Client: The target is an ABM domain-containing protein from Actinomycetes, possibly just one domain of it.

Target sequence: MSDFLVYLDTSDVQPGKLGELKVAMEDLASFVEANEPRIIAYDVYFSDDGTRMNVLQVHQDLASLEFHLEVAGPRFPPIAPLVRLRTIEIFGAVNEELVKQLEAKTQLLGGTVIIRNLHAGFARVAV

Starting minibinder: MELTEYQKAVIQFGEEMIKMAIQLPFSKESVRRMGKAYAQVYKEAGLDEYWKELKKEVDKYLQ

The predicted pose of the binder on its target:
Amino acid sequence: MSDFLVYLDTSDVQPGKLGELKVAMEDLASFVEANEPRIIAYDVYFSDDGTRMNVLQVHQDLASLEFHLEVAGPRFPPIAPLVRLRTIEIFGAVNEELVKQLEAKTQLLGGTVIIRNLHAGFARVAV
Amino acid sequence: MELTEYQKAVIQFGEEMIKMAIQLPFSKESVRRMGKAYAQVYKEAGLDEYWKELKKEVDKYLQ
């Protein structure tokens, strides 16, 4: 049974900010790679027309996402004016502390938190 | 003495997230990590005076 926790956010790109946002997200992704070796994947996607951004994160467990929010969270303010956050979707088991941290993020940035519960699945990860 | 929009956002995030973590409460280990991470960003933003005030709450919690 899969114990991974998947984080997916969805944001609108503010008009005229796509170029600046791409640079900021490259910098943030580099920070995450250097400082969070337990994250399995951290990917930033843009729609074809550049109006929508997704950040997809795959975590070994809930503690990895908590660590990410604690350590990388202070780095989000430069990004905040470049986007409008719409949703944060979490696929997996959560606790009250994590939900509160995500809800605090949406109070600062807009949007809503959506929790998706695992029903069935597997993870085939080479270690 | 006028703050940039970036500096205002850093202060807003730090105050909301740190105070929430203390009130919830988060573990001392979590608050310690958050404190180190926010301290670095406040320093980079030229906001050491604002950090000194928030740090008092962090230090009190970690005692």

What is the site like?

Consultant: It is a helical surface with a proline-rich stretch (P74, P77, P78), a nonpolar patch (A104, L108, L109) and charged residues including E70 and R75. The binder covers it with two helices and their connecting loop. Every structure and binding effect we discuss is computed, not measured.

Client: I'd welcome your opinion on whether F13Y pushes the binder's affinity up or down.

Consultant: Up, and by a lot, in the prediction. On the binder's first helix, either ring contacts target P77, L108 and L109, but tyrosine trades F76 for G73. Its hydroxyl may suit the backbone exposed at that glycine, though no hydrogen bond is evident. This variant becomes the working design, the basis for further substitutions.

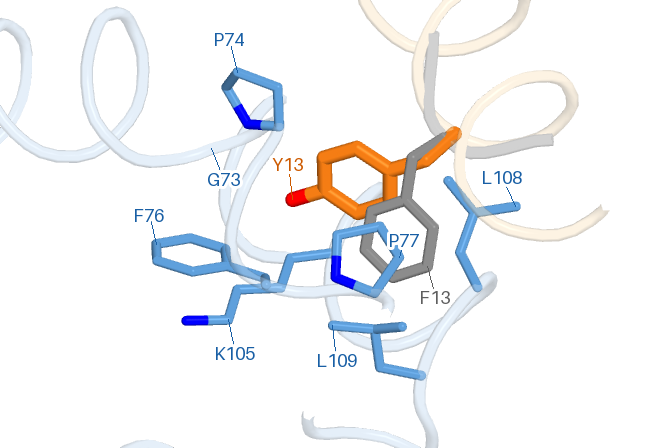
F13Y near target G73, F76, P77 and L108, with the old side chain gray, the new one orange and target residues blue. The close-ups each come from a single predicted structure, whose polar contacts are dashed; some don't hold up in repeat predictions, and the text doesn't count them.

Client: True or false: V10A with Y38F and Q40M strengthens binding.

Consultant: False; predicted binding gets weaker. Binder position 38 still rests on target P74, while 10 and 40 still only graze P77 and R75. The contacts don't explain the decline.

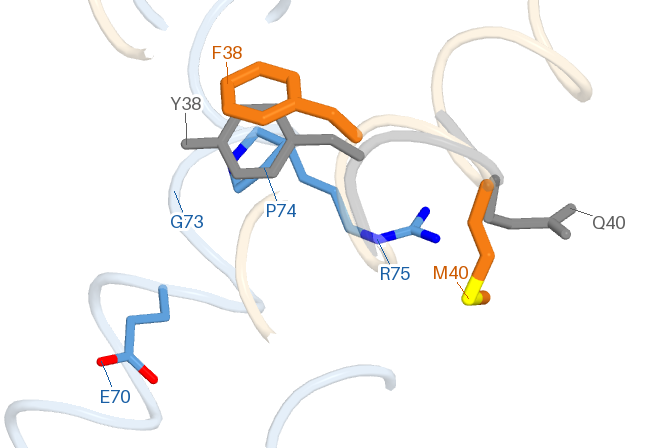
Y38F and Q40M beside target P74 and R75.

Client: Is M20L likely to make the binder stickier?

Consultant: Yes, it is predicted to be stickier. This first-helix side chain moves from target Q101 to A104 and Q107, and binder L24 also gains A104. Branched leucine may fit there more snugly than flexible methionine. The working design takes L20.

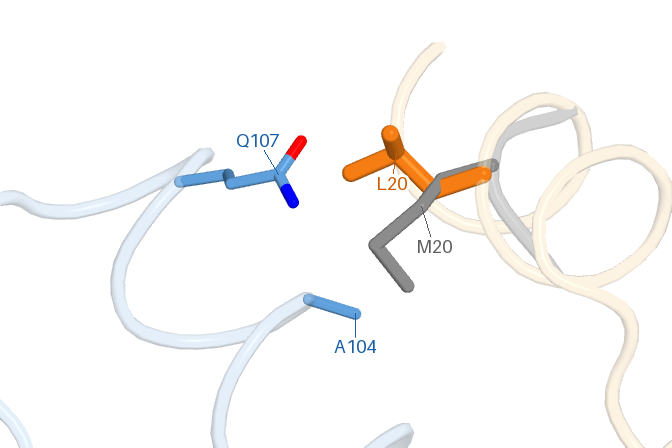
M20L near target A104 and Q107, with the old binder laid onto the new pose.

Client: Does A9Y favour binding or disfavour it?

Consultant: Strongly disfavours it, as modelled. The binder's first-helix alanine hardly reaches target P77, whereas tyrosine lies against P77 and A80. Added contact would ordinarily seem helpful, so the cause is unclear.

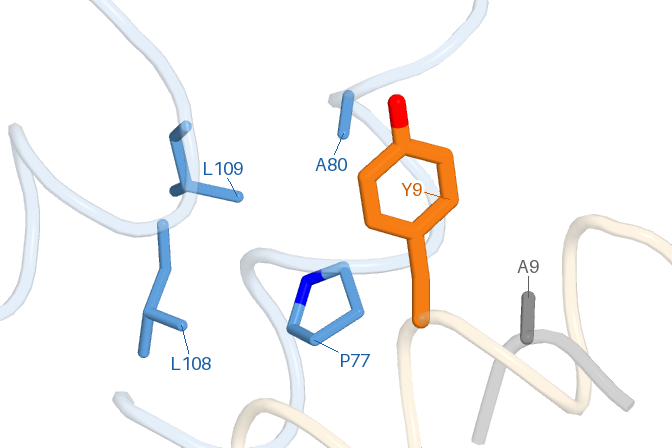
A9Y beside target P77 and A80.

Client: Tell me plainly whether L20H helps or harms binding.

Consultant: It harms predicted binding badly. Leucine sits against target A104 and Q107; with histidine, the binder cannot be placed reliably. A polar ring may be a poor match for that spot.

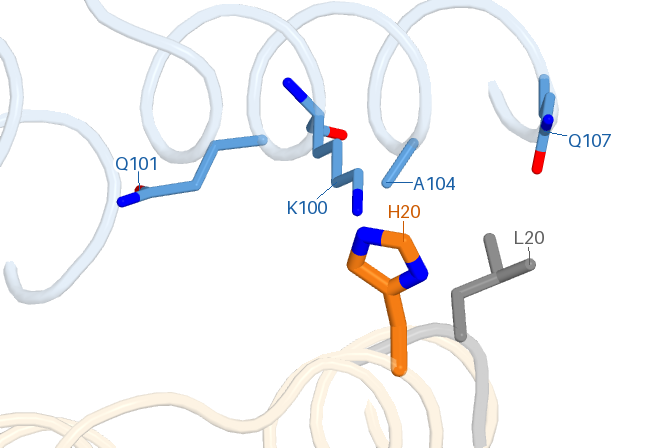
L20H near target K100, Q101, A104 and Q107.

Client: Would Y6D, A9Y and P25H together make the binder better?

Consultant: Probably, yes; predicted binding improves. The binder shifts, and its Y9 spreads across target P77, A80, P81 and L109. Binder position 6 keeps touching P78, while loop position 25 loses its backbone hydrogen bond to K100. Since A9Y alone does badly, its companions may allow a pose that accommodates the ring, though their roles cannot be separated. All three enter the working design.

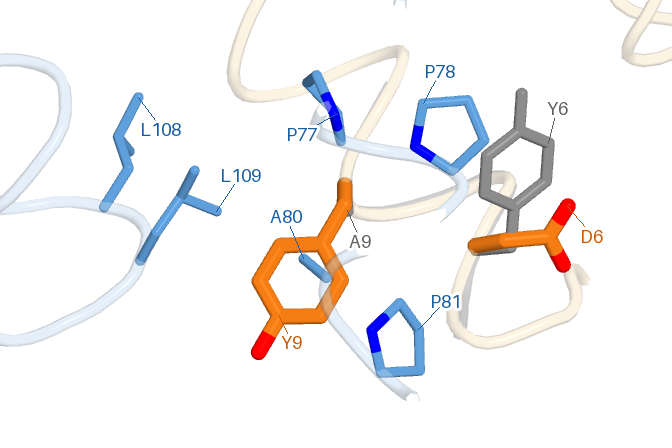
A9Y and Y6D near target P77, P78, A80 and P81, with the old binder laid onto the new pose.

Client: In your opinion, does Q12F push affinity up or down?

Consultant: Down, by the computation. Phenylalanine settles on target L108, which the first-helix glutamine only brushes. However, binder D6 and V10 lose P78, and Y9 loses L109, so the local gain may unseat its neighbours.

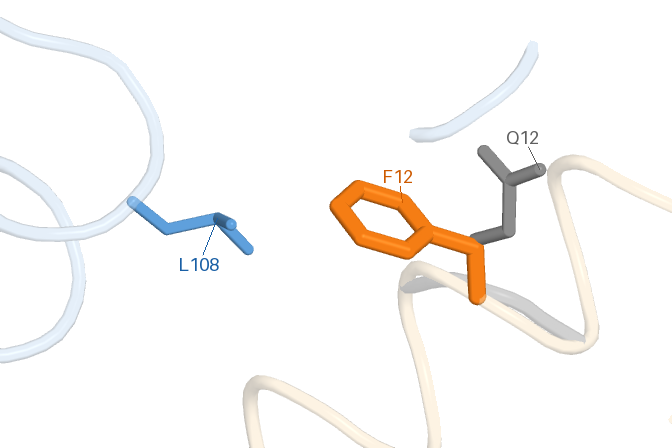
Q12F beside target L108, with the old binder laid onto the new pose.

Client: True or false: combining D6F, E16D and S30K strengthens binding.

Consultant: False; binding is expected to weaken. Binder K30 replaces a hydrogen bond to target E70 with salt bridges to E66 and E70. But F6 only skims P78, and the shorter D16 lets go of L108. Those first-helix losses may outweigh the new charge pairs.

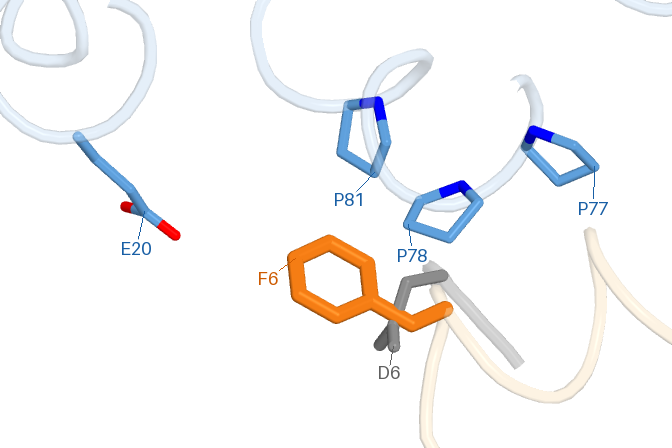
D6F near target P77, P78 and P81.

Client: Is F26I likely to make the binder stickier?

Consultant: No, the prediction is less sticky. In the binder's loop, phenylalanine leans on target E97 and Q101; isoleucine touches K100 and Q101 instead. A flat ring may cover those long side chains better.

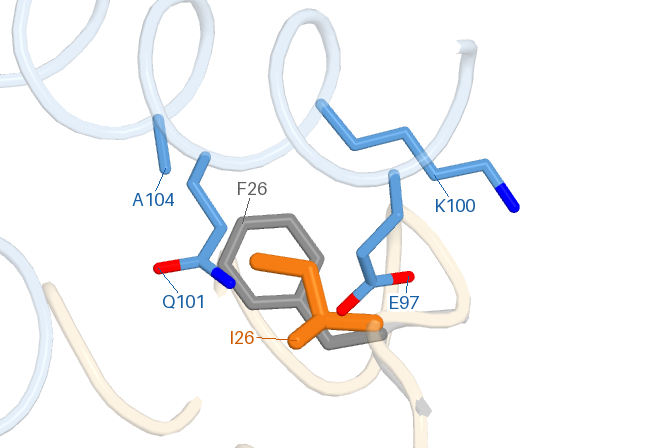
F26I near target E97, K100 and Q101, with the old binder laid onto the new pose.

Client: Does V41M favour binding or disfavour it?

Consultant: Disfavours it heavily in the model, leaving no dependable pose. The binder's second-helix valine fits against target P74 and R75, where there may be no room for a longer side chain.

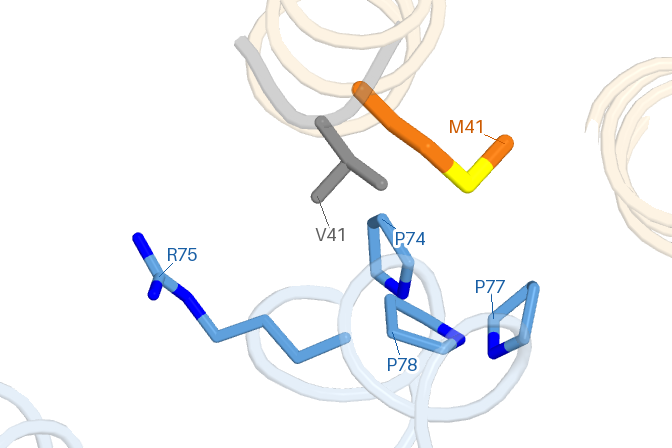
V41M beside target P74 and R75.

Client: Plainly, does Y13D help or harm?

Consultant: Harms, with a large predicted loss. Binder Y13 spans target G73, P74, P77, K105, L108 and L109, and with aspartate the binder's placement becomes uncertain. A short, charged group presumably cannot bridge that largely nonpolar surface.

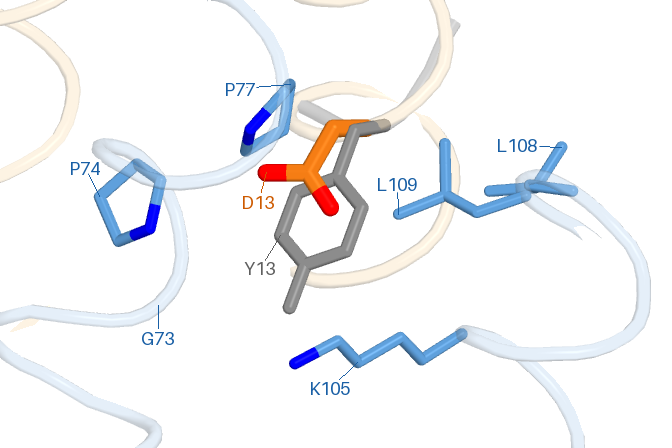
Y13D among target G73, P77, K105 and L109, with the variant laid onto the earlier design's pose.

Client: Would Q12N make the binder better?

Consultant: Probably not; predicted binding looks unchanged. Either amide makes only glancing contact with target L108, so shortening it seems to cost little. The working design keeps Q12.

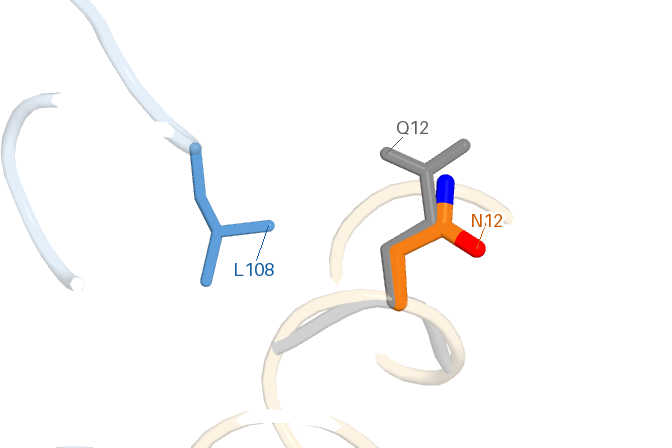
Q12N beside target L108.

Client: I'd welcome your view on whether V10M, F26L and A37M together push affinity up or down.

Consultant: Down, as computed. Binder M10 adds target P77 to its P78 contact, and M37 adds target F31 to V71. Yet L26 loses E97, and binder E44 loses its salt bridge to R75. No single substitution can take the blame.

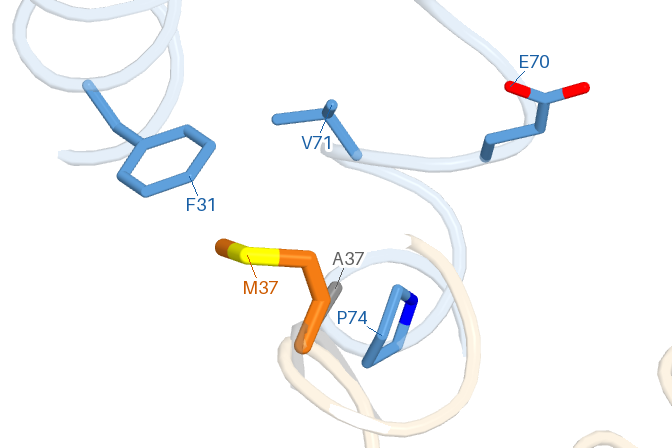
A37M near target F31 and V71.

Client: True or false: D6Y with Y9Q and F26M strengthens binding.

Consultant: False; modelled binding gets much weaker. Binder Q9 merely grazes target P77 and P81, giving up tyrosine's broad coverage. Position 6 stays on P78, and M26 exchanges E97 for E70. Losing the ring at 9 is a plausible cause, but it is not isolated here.

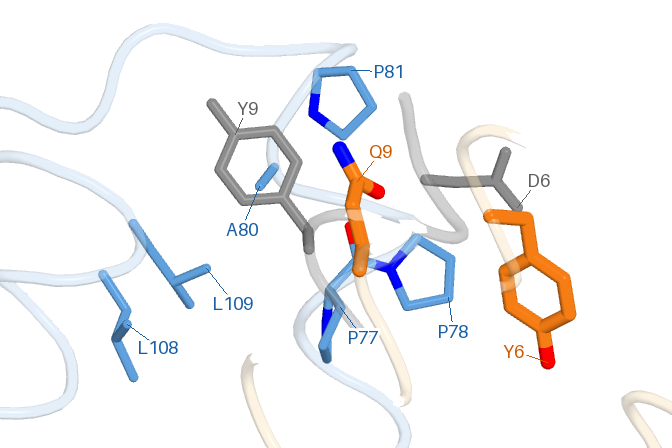
Y9Q and D6Y near target P77, P78, A80 and P81.

Client: Is R33Y likely to make the binder stickier?

Consultant: No, it is expected to be far less sticky, and no trustworthy pose emerges. The binder's second-helix arginine lies against target F67 and forms a salt bridge with E70. Tyrosine offers bulk but lacks the positive charge.

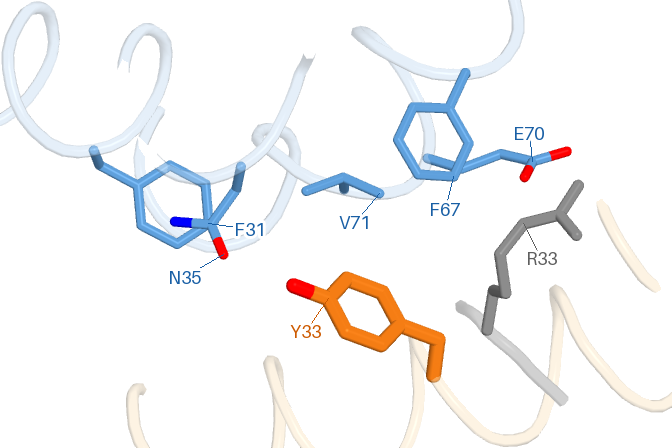
R33Y near target F67, E70 and V71.

Client: Does L20Q favour binding or disfavour it?

Consultant: Disfavours it greatly, the prediction says. In the working design, binder L20 now rests on target K100 and Q101. Glutamine hydrogen-bonds to the K100 backbone and to Q101, while binder D6 loses P78. The new bonds may not repay the cost of stripping water from an amide.

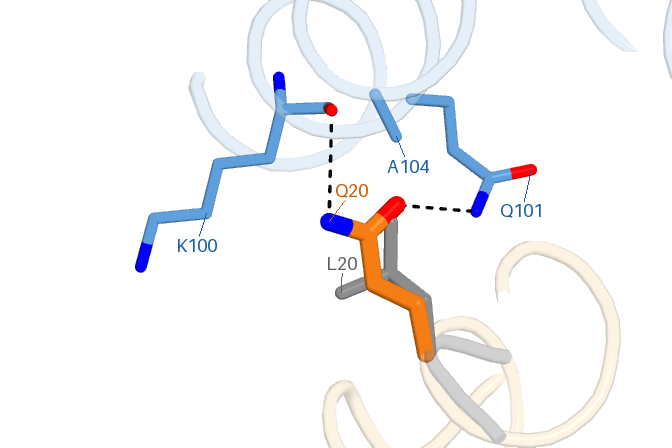
L20Q beside target K100, Q101 and A104.

Client: Tell me plainly whether R33A helps or harms.

Consultant: It harms computed binding severely, and the pose is unresolved. Alanine has neither arginine's reach toward target F67 nor its charge for E70. With tyrosine also failing, this suggests the position needs a long, positive side chain.

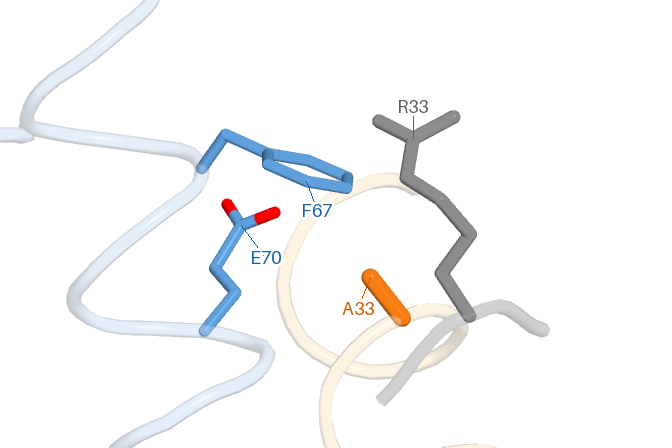
R33A beside target F67 and E70.

Client: Would Y9L, M17Y and F26M make the binder better?

Consultant: Probably not; the prediction looks far worse. The binder shifts, with L9 keeping target P77 and P81 but losing A80 and L109. Binder position 17 moves from Q101 to A104 and L108, M26 trades E97 for K100, and D6 and V10 leave P78. Thinner coverage of the proline-rich stretch may contribute.

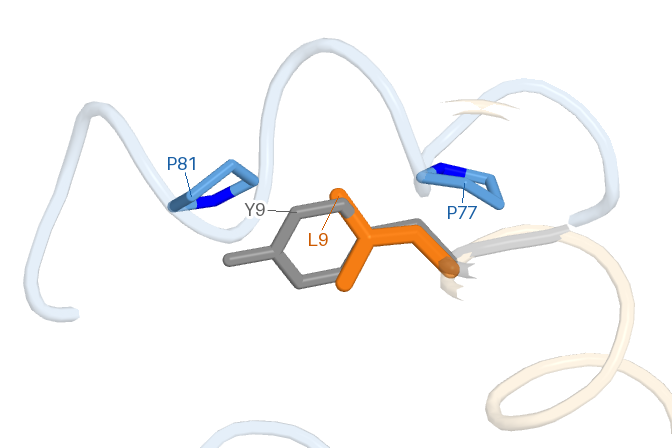
Y9L near target P77 and P81, with the old binder laid onto the new pose.

Client: Do you think Y13F, Q40N and E44D push affinity up or down?

Consultant: Sharply down in the model, with no reliable placement. Binder position 13 loses its hydroxyl, D44 may be too short for the salt bridge to target R75, and position 40 hardly touches R75 to begin with. The earlier F13Y gain points to the hydroxyl, though the other substitutions could contribute.

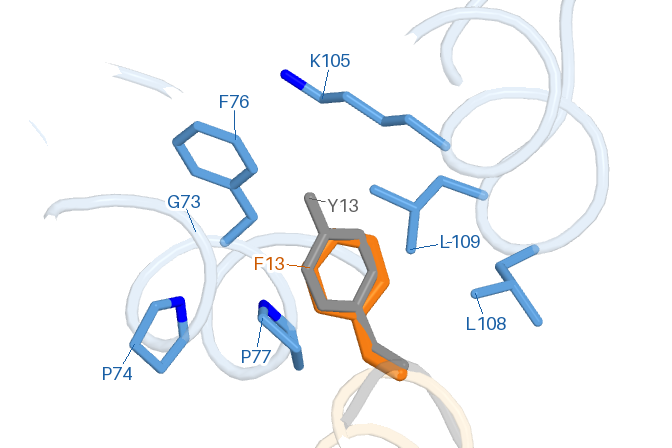
Y13F among target G73, P74, P77 and L108.

Client: Which design comes out best overall?

Consultant: The one carrying Y6D, A9Y, F13Y, M20L and P25H. It is predicted to bind far better than the starting design, with a confidently modelled interface.

Final sequence: MELTEDQKYVIQYGEEMIKLAIQLHFSKESVRRMGKAYAQVYKEAGLDEYWKELKKEVDKYLQ

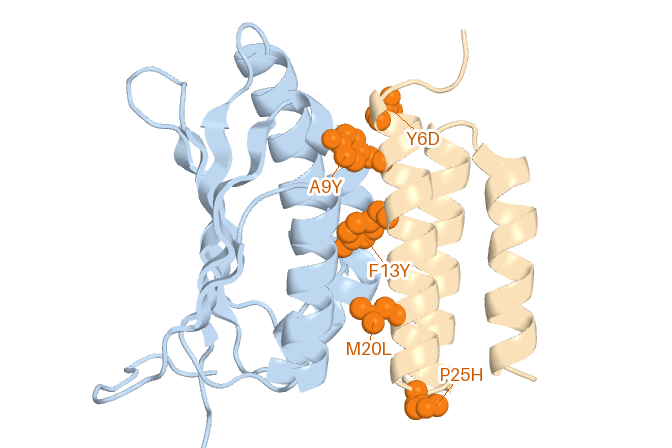
The final complex, with the target pale blue, the binder pale orange and side chains that differ from the start as orange spheres.

Client: So what does this target want from a binder?

Consultant: The predictions favour tyrosine at binder position 13, linking the target's prolines to L108 and L109, and nonpolar leucine at 20. Tyrosine at 9 extends that coverage, but is favoured only alongside D6 and H25. In the loop, they prefer phenylalanine at 26, against target E97 and Q101. On the second helix, they favour arginine at 33 for target F67 and E70, compact valine at 41 for P74 and R75, and, less certainly, glutamate at 44 for R75.

They argue against aspartate at 13, polar residues at 20, a bulky ring at 12, a longer side chain at 41 and replacing R33. Extra contacts or hydrogen bonds alone do not ensure better predicted binding, especially when the first helix loses its hold on the target's prolines.